Side-chain replacements in an antibody against a bacterial beta-propeller

The starting design was an antibody Fv that sat against strands and loops of a sequence from a bacterial six-bladed beta-propeller. All structures and binding outcomes here were predicted from modelled complexes, not measured.

Target sequence: MGQVFVADFYNHRIQVFTDEGDFLVEFGSQGSAPGEFERPTDMTVDSKGNIYVVDFGNNRIQKFAPFTSQTKNE

Starting design: VH: EVKLVESGGGLVKPGGSLKLSCAASGFTISSVWMSWVRQTPEKRLEWVVSILSETSIYYLDSVKGRFTVSRDNARNILYLQMTSLRSEDTAMYFCARLGQLVPVGGDDKTVWGAGTSVTVSS VL: DVLMTQTPLSLPVSLGDQASISCRSSQTLLFLFDTNLLDWFLQKPGQSPKLLIYKASNRDSGVPDRFSGSGSGTDFTLKISRVEAEDLGVYYCFQSLRMKYTFGGGTKLEIK

The predicted pose of the binder on its target:
């Protein structure tokens, strides 16, 4: 747990902080291309560290896999 | 082919201004983190600025208020407007694609340009 | 800010030697469970930096397998099993976990 993900709905991005509130990194910008969001509402992290973002305004979920390069599409 | 080409460097007096350009090909700069990194004459690498969007821009403290990053998304060009230049700003300036967190199947590879030289001297 | 300390600053070798370069960060570079946002670059004279190793241990395409990266958290190592002339230059570690990205001070690999 040491990292907190915040869906920043109106700024079309996900921000990541330490559990002490220090900013780390962020990703996402407004749009419909891969890696872009339209009003993201939620996200979750699975036990392998895959990040799933609810890209509400684009009616999709996007998956980010920072651990390793994967060739599988979802 | 993914490629970054910088231009606009030169010799300028302290207090002067320069605008650097970075032409990107093989990917779209509007969707990814883009950065300027400089290398001092002592060969130290120093991150200067990163931009993902108009609301996601982060600067090295020593350049805040003097340097402005921007993009022309239609031309796929990243800019660095430098003002109030100081001798410590003397460096080779590299455009780079760094620090990506991309969707599965996307290209998160780090890419460096060839650099453009900036010399600030009396 | 994340401080990145490389040792040694200069590493003289004979061709064919093994070389080992250390990078220590002042804060953990571990993202989520097992992804360390630590890269290694090589800069040869007159060239821009080139990616060697990303996420601590993954070789970039075209990088010979004599290069290997290891470590996690705050302590990282780059090893070259048999140094060749094309490996000479300055090696930098780099962290991208925390925005204000930082580089190590560099390690110059040179012929003794």

Residues are numbered sequentially along each chain. Heavy-chain CDR-H3 lay across the target's Phe27, Phe64 and Pro66, while CDR-H1 and CDR-H2 made hydrogen bonds to its Arg13, Glu26 and Glu36. Light-chain CDR-L1 covered a greasy patch around target Phe5 and Ile51, and CDR-L3 met target Phe23 and Leu24. Each step was compared with the parent sequence, the best design up to that point.

The first step put arginine in place of heavy-chain Ser53 and isoleucine in place of light-chain Leu97. With both applied, predicted binding fell sharply. Ser53 had only grazed target Ser29, and Leu97 had packed against target Leu24. The variant had no reliable modelled pose, so neither replacement could be singled out.

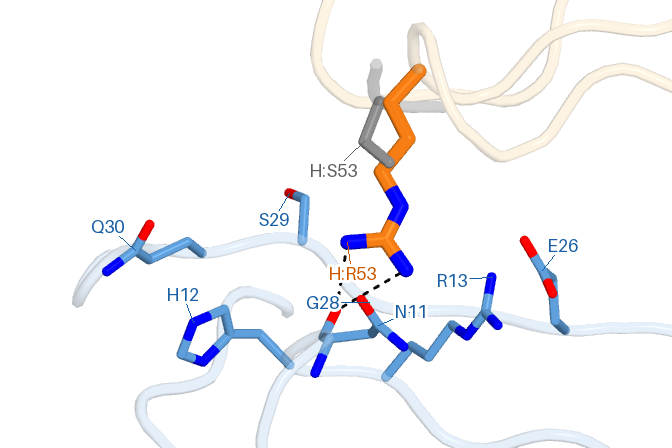
Arginine in place of heavy-chain Ser53 near target Arg13, Glu26 and Ser29, with the old side chain gray, the new one orange and the target's residues blue. Only one of the repeated predictions is pictured each time, with dashes for its possible hydrogen bonds; the text follows the consensus of the predictions, so the two can differ.

With glycine in place of heavy-chain Tyr58, the modelled interaction was greatly weakened. This CDR-H2 tyrosine had rested on target Phe23 and Glu26 and hydrogen-bonded to the glutamate. Glycine has no side chain for either job, a plausible reason why the variant could not be placed with confidence.

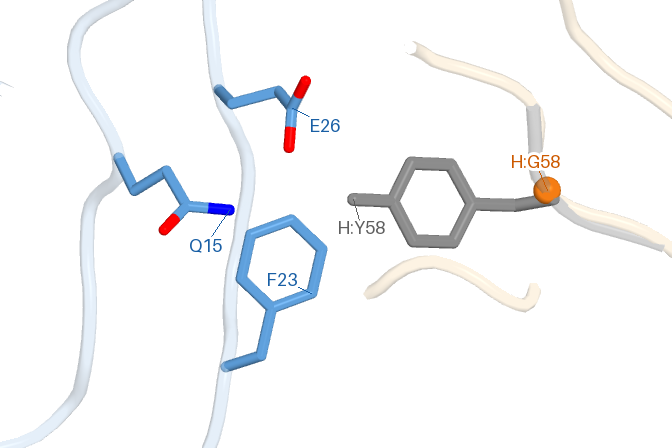
Glycine in place of heavy-chain Tyr58, laid onto the earlier design's pose, with target Phe23 and Glu26.

Tyrosine in place of heavy-chain Trp33 came out as roughly affinity-preserving in the prediction. The CDR-H1 tryptophan had packed on target Glu26 and hydrogen-bonded to its backbone, whereas tyrosine hardly reached it. Those contacts were apparently dispensable, but without a gain the parent sequence stayed.

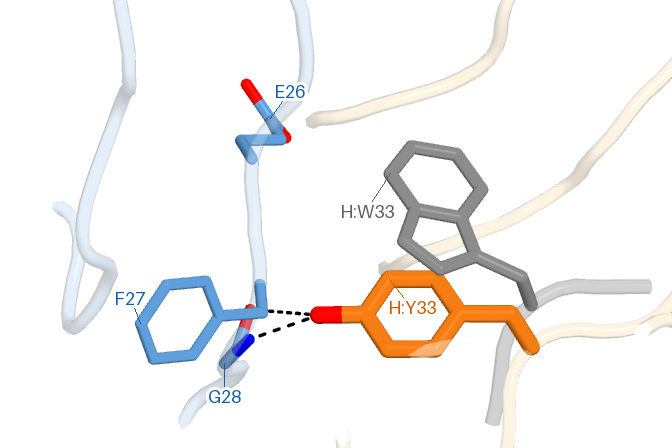
Tyrosine in place of heavy-chain Trp33, beside target Glu26 and Phe27.

When isoleucine went in place of heavy-chain Leu101, predicted binding rose sharply. Leucine had touched target Phe27, Phe64 and Pro66, and isoleucine kept only the phenylalanines. Its CDR-H3 neighbours gained, however: Gln100 and Val102 formed backbone-to-backbone hydrogen bonds with target Phe67 and Ala65 respectively, and Val102 also packed on Phe67. Isoleucine branches close to the backbone and favors an extended chain, which may have helped the loop pair with the target like a strand. Although CDR-L1 lost some packing, this became the parent sequence.

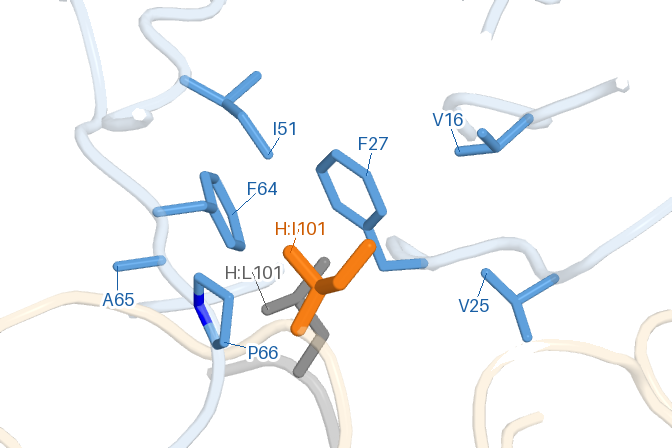
Isoleucine in place of heavy-chain Leu101, among target Phe27, Phe64, Ala65 and Pro66.

The next variant had tyrosine in place of heavy-chain Ser31 and methionine in place of heavy-chain Ile101, and its computed interaction was much weaker. Tyrosine packed on target Ala33 and Glu36, where serine had by then barely brushed Glu36. Methionine still met target Phe27 and Phe64, but the backbone bonds from heavy-chain Gln100 and Val102 disappeared. That suggested hydrophobic contact alone was not enough at 101, though the tyrosine may have shared the blame.

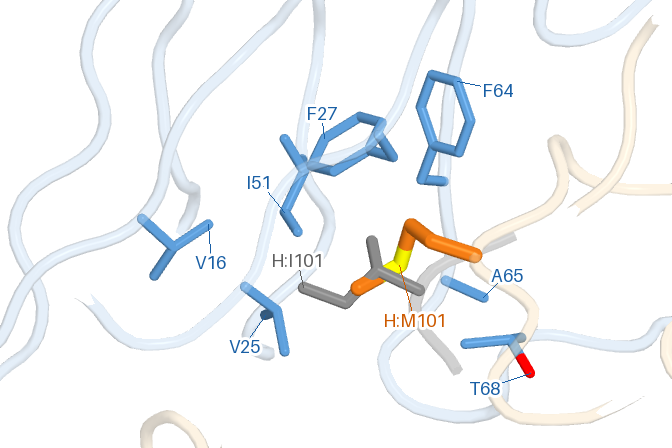
Methionine in place of heavy-chain Ile101, with target Phe27, Phe64 and Ala65.

Histidine in place of heavy-chain Tyr58, together with proline in place of heavy-chain Gly99, was predicted to be affinity-enhancing. Histidine kept the packing on target Phe23 and the hydrogen bond to target Glu26, as a polar aromatic ring can. Proline packed on target Phe67, which glycine had scarcely touched, and may have stiffened CDR-H3. Heavy-chain Thr110 also reached Phe67, while heavy-chain Val102 and light-chain Asp39 left it, and heavy-chain Lys109 lost a backbone bond to target Gln70. The credit could not be divided, and both replacements were carried forward.

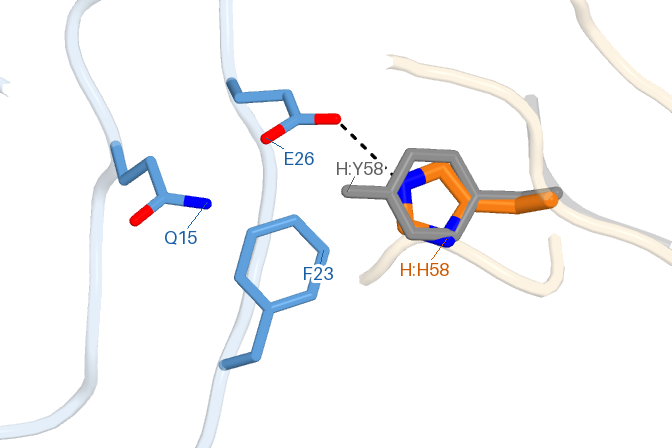
Histidine in place of heavy-chain Tyr58, with target Gln15, Phe23 and Glu26.

With proline in place of heavy-chain Ile101 and glutamate in place of heavy-chain Lys109, predicted binding dropped steeply. Proline traded target Phe27 and Phe64 for Val25, and glutamate found no stable partner where lysine had touched target Thr71. The backbone bonds to target Ala65 and Phe67 were lost. Proline suits strand pairing poorly, which could explain this, although the charge reversal was not tested separately.

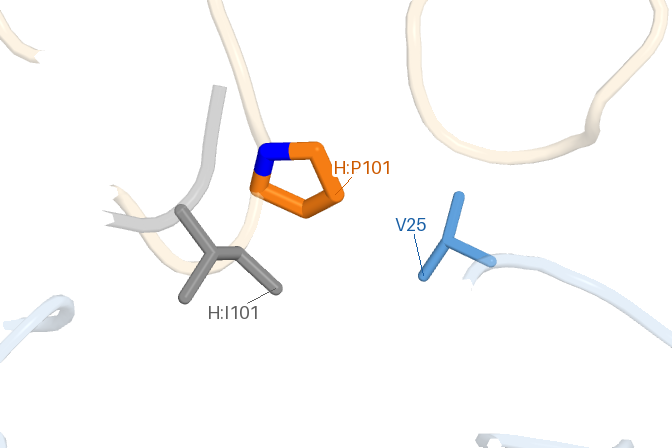
Proline in place of heavy-chain Ile101 near target Val25, with the old binder laid onto the new pose.

In the variant with proline in place of light-chain Phe31, the modelled interaction was severely weakened. The phenylalanine had packed against target Gln3, Phe5, Ile51 and Pro66, while proline offered only a backbone hydrogen bond to Gln3. Its CDR-L1 neighbours picked up contacts, but heavy-chain Pro99 and Asp108 came away from target Phe67. This greasy patch seemed to need a large hydrophobic side chain, and proline may also have reshaped the loop.

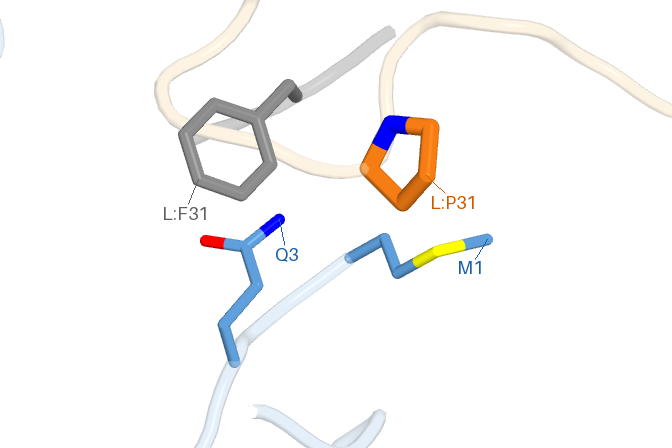
Proline in place of light-chain Phe31 near target Met1 and Gln3, with the old binder laid onto the new pose.

Arginine in place of heavy-chain Ser56, paired with histidine in place of light-chain Tyr54, was computed to be affinity-lowering. Serine had hydrogen-bonded to target Arg13 and Glu26. Arginine made a salt bridge to Glu26 and a hydrogen bond to the backbone of target Asn11, but brought its positive charge close to Arg13, and heavy-chain Thr55 lost its bond to that residue. In the light-chain framework, tyrosine had covered target Phe67, Thr68 and Ser69, and histidine reached only Thr68. Either repulsion or lost packing could have outweighed the salt bridge.

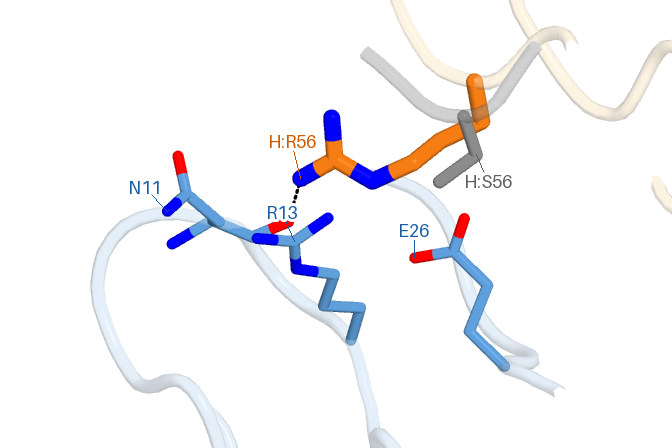
Arginine in place of heavy-chain Ser56, with target Asn11, Arg13 and Glu26.

When lysine went in place of heavy-chain Thr110 and glycine in place of light-chain Met99, predicted binding went far down. Lysine did not keep threonine's contact with target Phe67. Glycine lost methionine's backbone bond to target Leu24, perhaps because it left CDR-L3 more flexible. The CDR-H3 backbone bonds to target Ala65 and Phe67 also went, and the loss could not be pinned on one replacement.

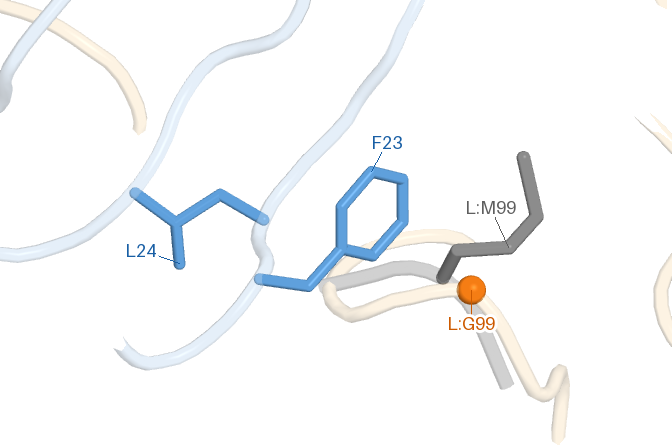
Glycine in place of light-chain Met99, beside target Phe23 and Leu24.

With phenylalanine in place of heavy-chain Leu52, the computed interaction was weakened. The ring kept leucine's contacts with target Phe27 and Gly28 and added Ser29, but heavy-chain Pro103 lost touch with target Gly35. The extra bulk may have nudged CDR-H3 aside, though such small changes did not clearly explain the result.

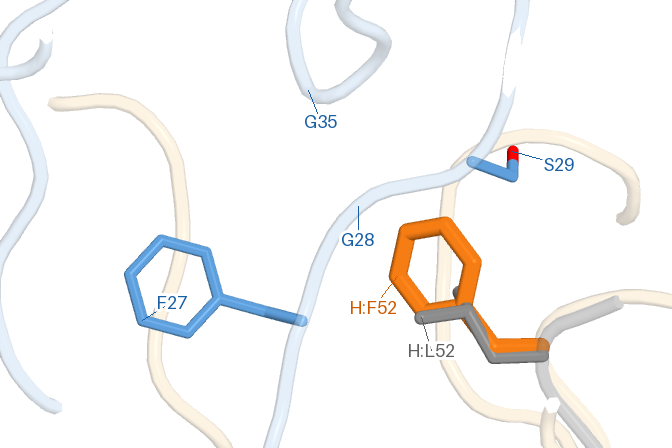
Phenylalanine in place of heavy-chain Leu52, with target Phe27, Gly28, Ser29 and Gly35.

Phenylalanine in place of heavy-chain Val102, with glycine in place of heavy-chain Val104, was predicted to be strongly affinity-lowering. The valines had made backbone bonds to target Ala65 and Lys63 respectively, and Val104 had packed along Lys63, Phe64 and Ala65. No dependable pose emerged, so it was only an inference that removing these strand-favoring residues undid the pairing.

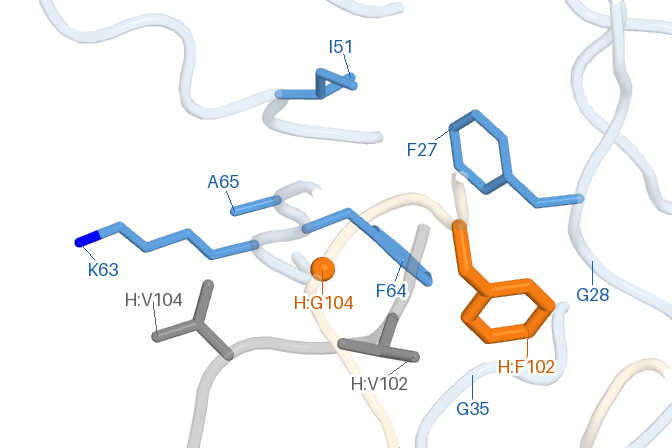
Phenylalanine in place of heavy-chain Val102 and glycine in place of Val104, laid onto the earlier design's pose, with target Lys63, Phe64 and Ala65.

Once aspartate was put in place of light-chain Lys55, predicted binding went down. This CDR-L2 lysine had hydrogen-bonded to the backbone of target Phe67, and aspartate bonded to target Thr68 and Ser69 instead. Heavy-chain Gln100 lost its own backbone bond to Phe67, and the packing around that ring rearranged. Lysine can donate a hydrogen bond to a backbone carbonyl and aspartate normally cannot, so lysine may have held the target loop in a better position for CDR-H3.

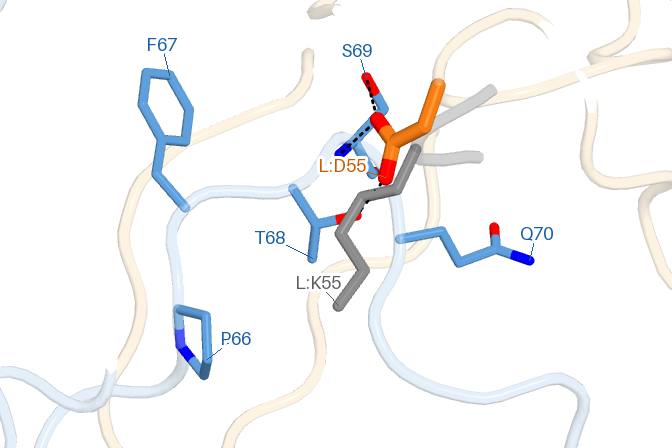
Aspartate in place of light-chain Lys55, with target Phe67, Thr68 and Ser69.

In the variant with tyrosine in place of heavy-chain Asp108, the modelled interaction was strengthened. Aspartate had packed on target Phe67 and bonded to the backbone of target Thr68. Tyrosine only skimmed target Pro34 and Phe67, and heavy-chain Thr110 also left Phe67, so the contacts did not explain the gain. Removing a charge beside a hydrophobic ring may have helped. This became the parent sequence.

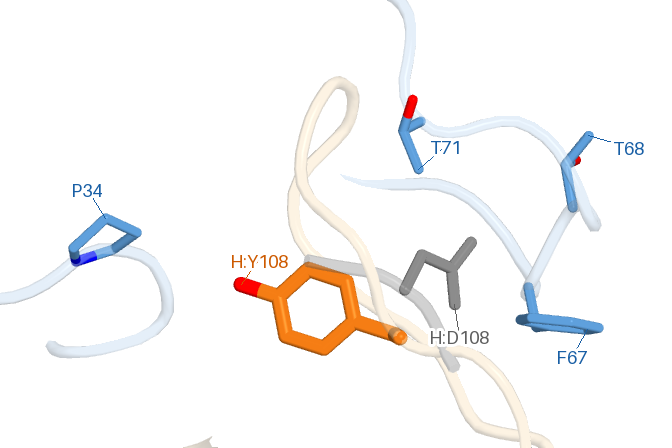
Tyrosine in place of heavy-chain Asp108, with target Pro34, Phe67 and Thr68.

Leucine in place of heavy-chain Ile101 was computed to be strongly affinity-lowering. Isoleucine had packed on target Phe27 and Phe64, whereas the leucine variant had no trustworthy pose, even though the starting design had carried leucine here. Since the two are isomers, the preference probably reflected shape rather than size.

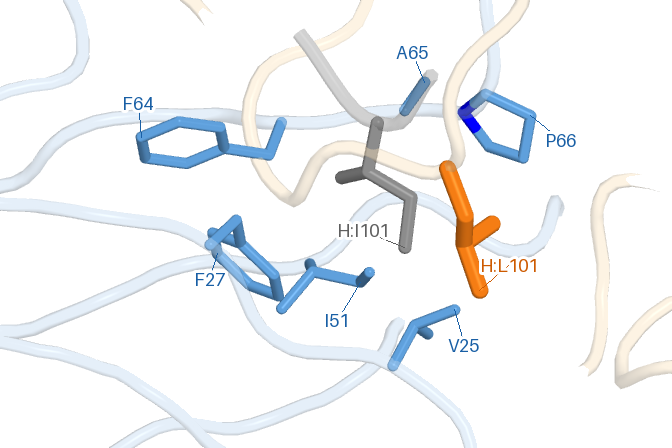
Leucine in place of heavy-chain Ile101, laid onto the earlier design's pose, with target Phe27, Phe64 and Pro66.

The best design overall carried heavy-chain His58, Pro99, Ile101 and Tyr108, with the light chain unchanged. It had a confidently modelled interface and was predicted to bind far better than the start.

Final design: VH: EVKLVESGGGLVKPGGSLKLSCAASGFTISSVWMSWVRQTPEKRLEWVVSILSETSIHYLDSVKGRFTVSRDNARNILYLQMTSLRSEDTAMYFCARLPQIVPVGGDYKTVWGAGTSVTVSS VL: DVLMTQTPLSLPVSLGDQASISCRSSQTLLFLFDTNLLDWFLQKPGQSPKLLIYKASNRDSGVPDRFSGSGSGTDFTLKISRVEAEDLGVYYCFQSLRMKYTFGGGTKLEIK

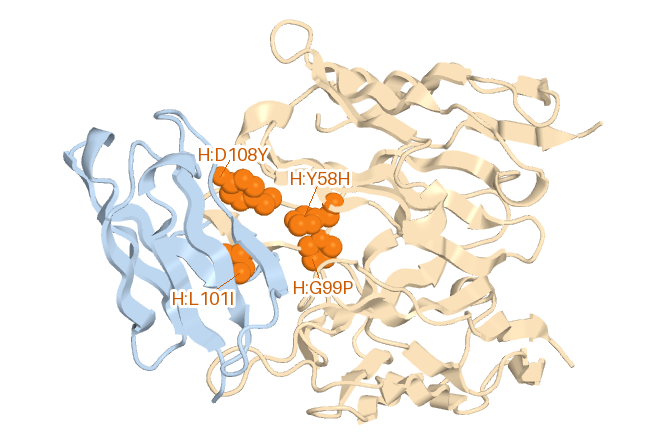
The whole final complex, with the target pale blue, the binder pale orange and the side chains that differ from the start as orange spheres.

Above all, the predictions favored a CDR-H3 whose backbone paired with target Lys63, Ala65 and Phe67, with isoleucine at heavy-chain 101 against target Phe27 and Phe64. Valines at heavy-chain 102 and 104 and proline at 99 accompanied that arrangement, and tyrosine was preferred to aspartate at 108. The models also favored a large hydrophobe at light-chain 31 over target Phe5 and Ile51, a polar aromatic at heavy-chain 58 for target Phe23 and Glu26, and lysine at light-chain 55 for the target's Phe67 backbone.

They disfavored leucine at heavy-chain 101, glycine at heavy-chain 58, extra bulk at heavy-chain 52, proline at light-chain 31 and aspartate at light-chain 55. On the weaker evidence of paired replacements, they also argued against methionine or proline at heavy-chain 101, a positive charge beside target Arg13, and glycine where the binder's backbone pairs with the target. New side-chain contacts never made up for losing the CDR-H3 backbone bonds in these models.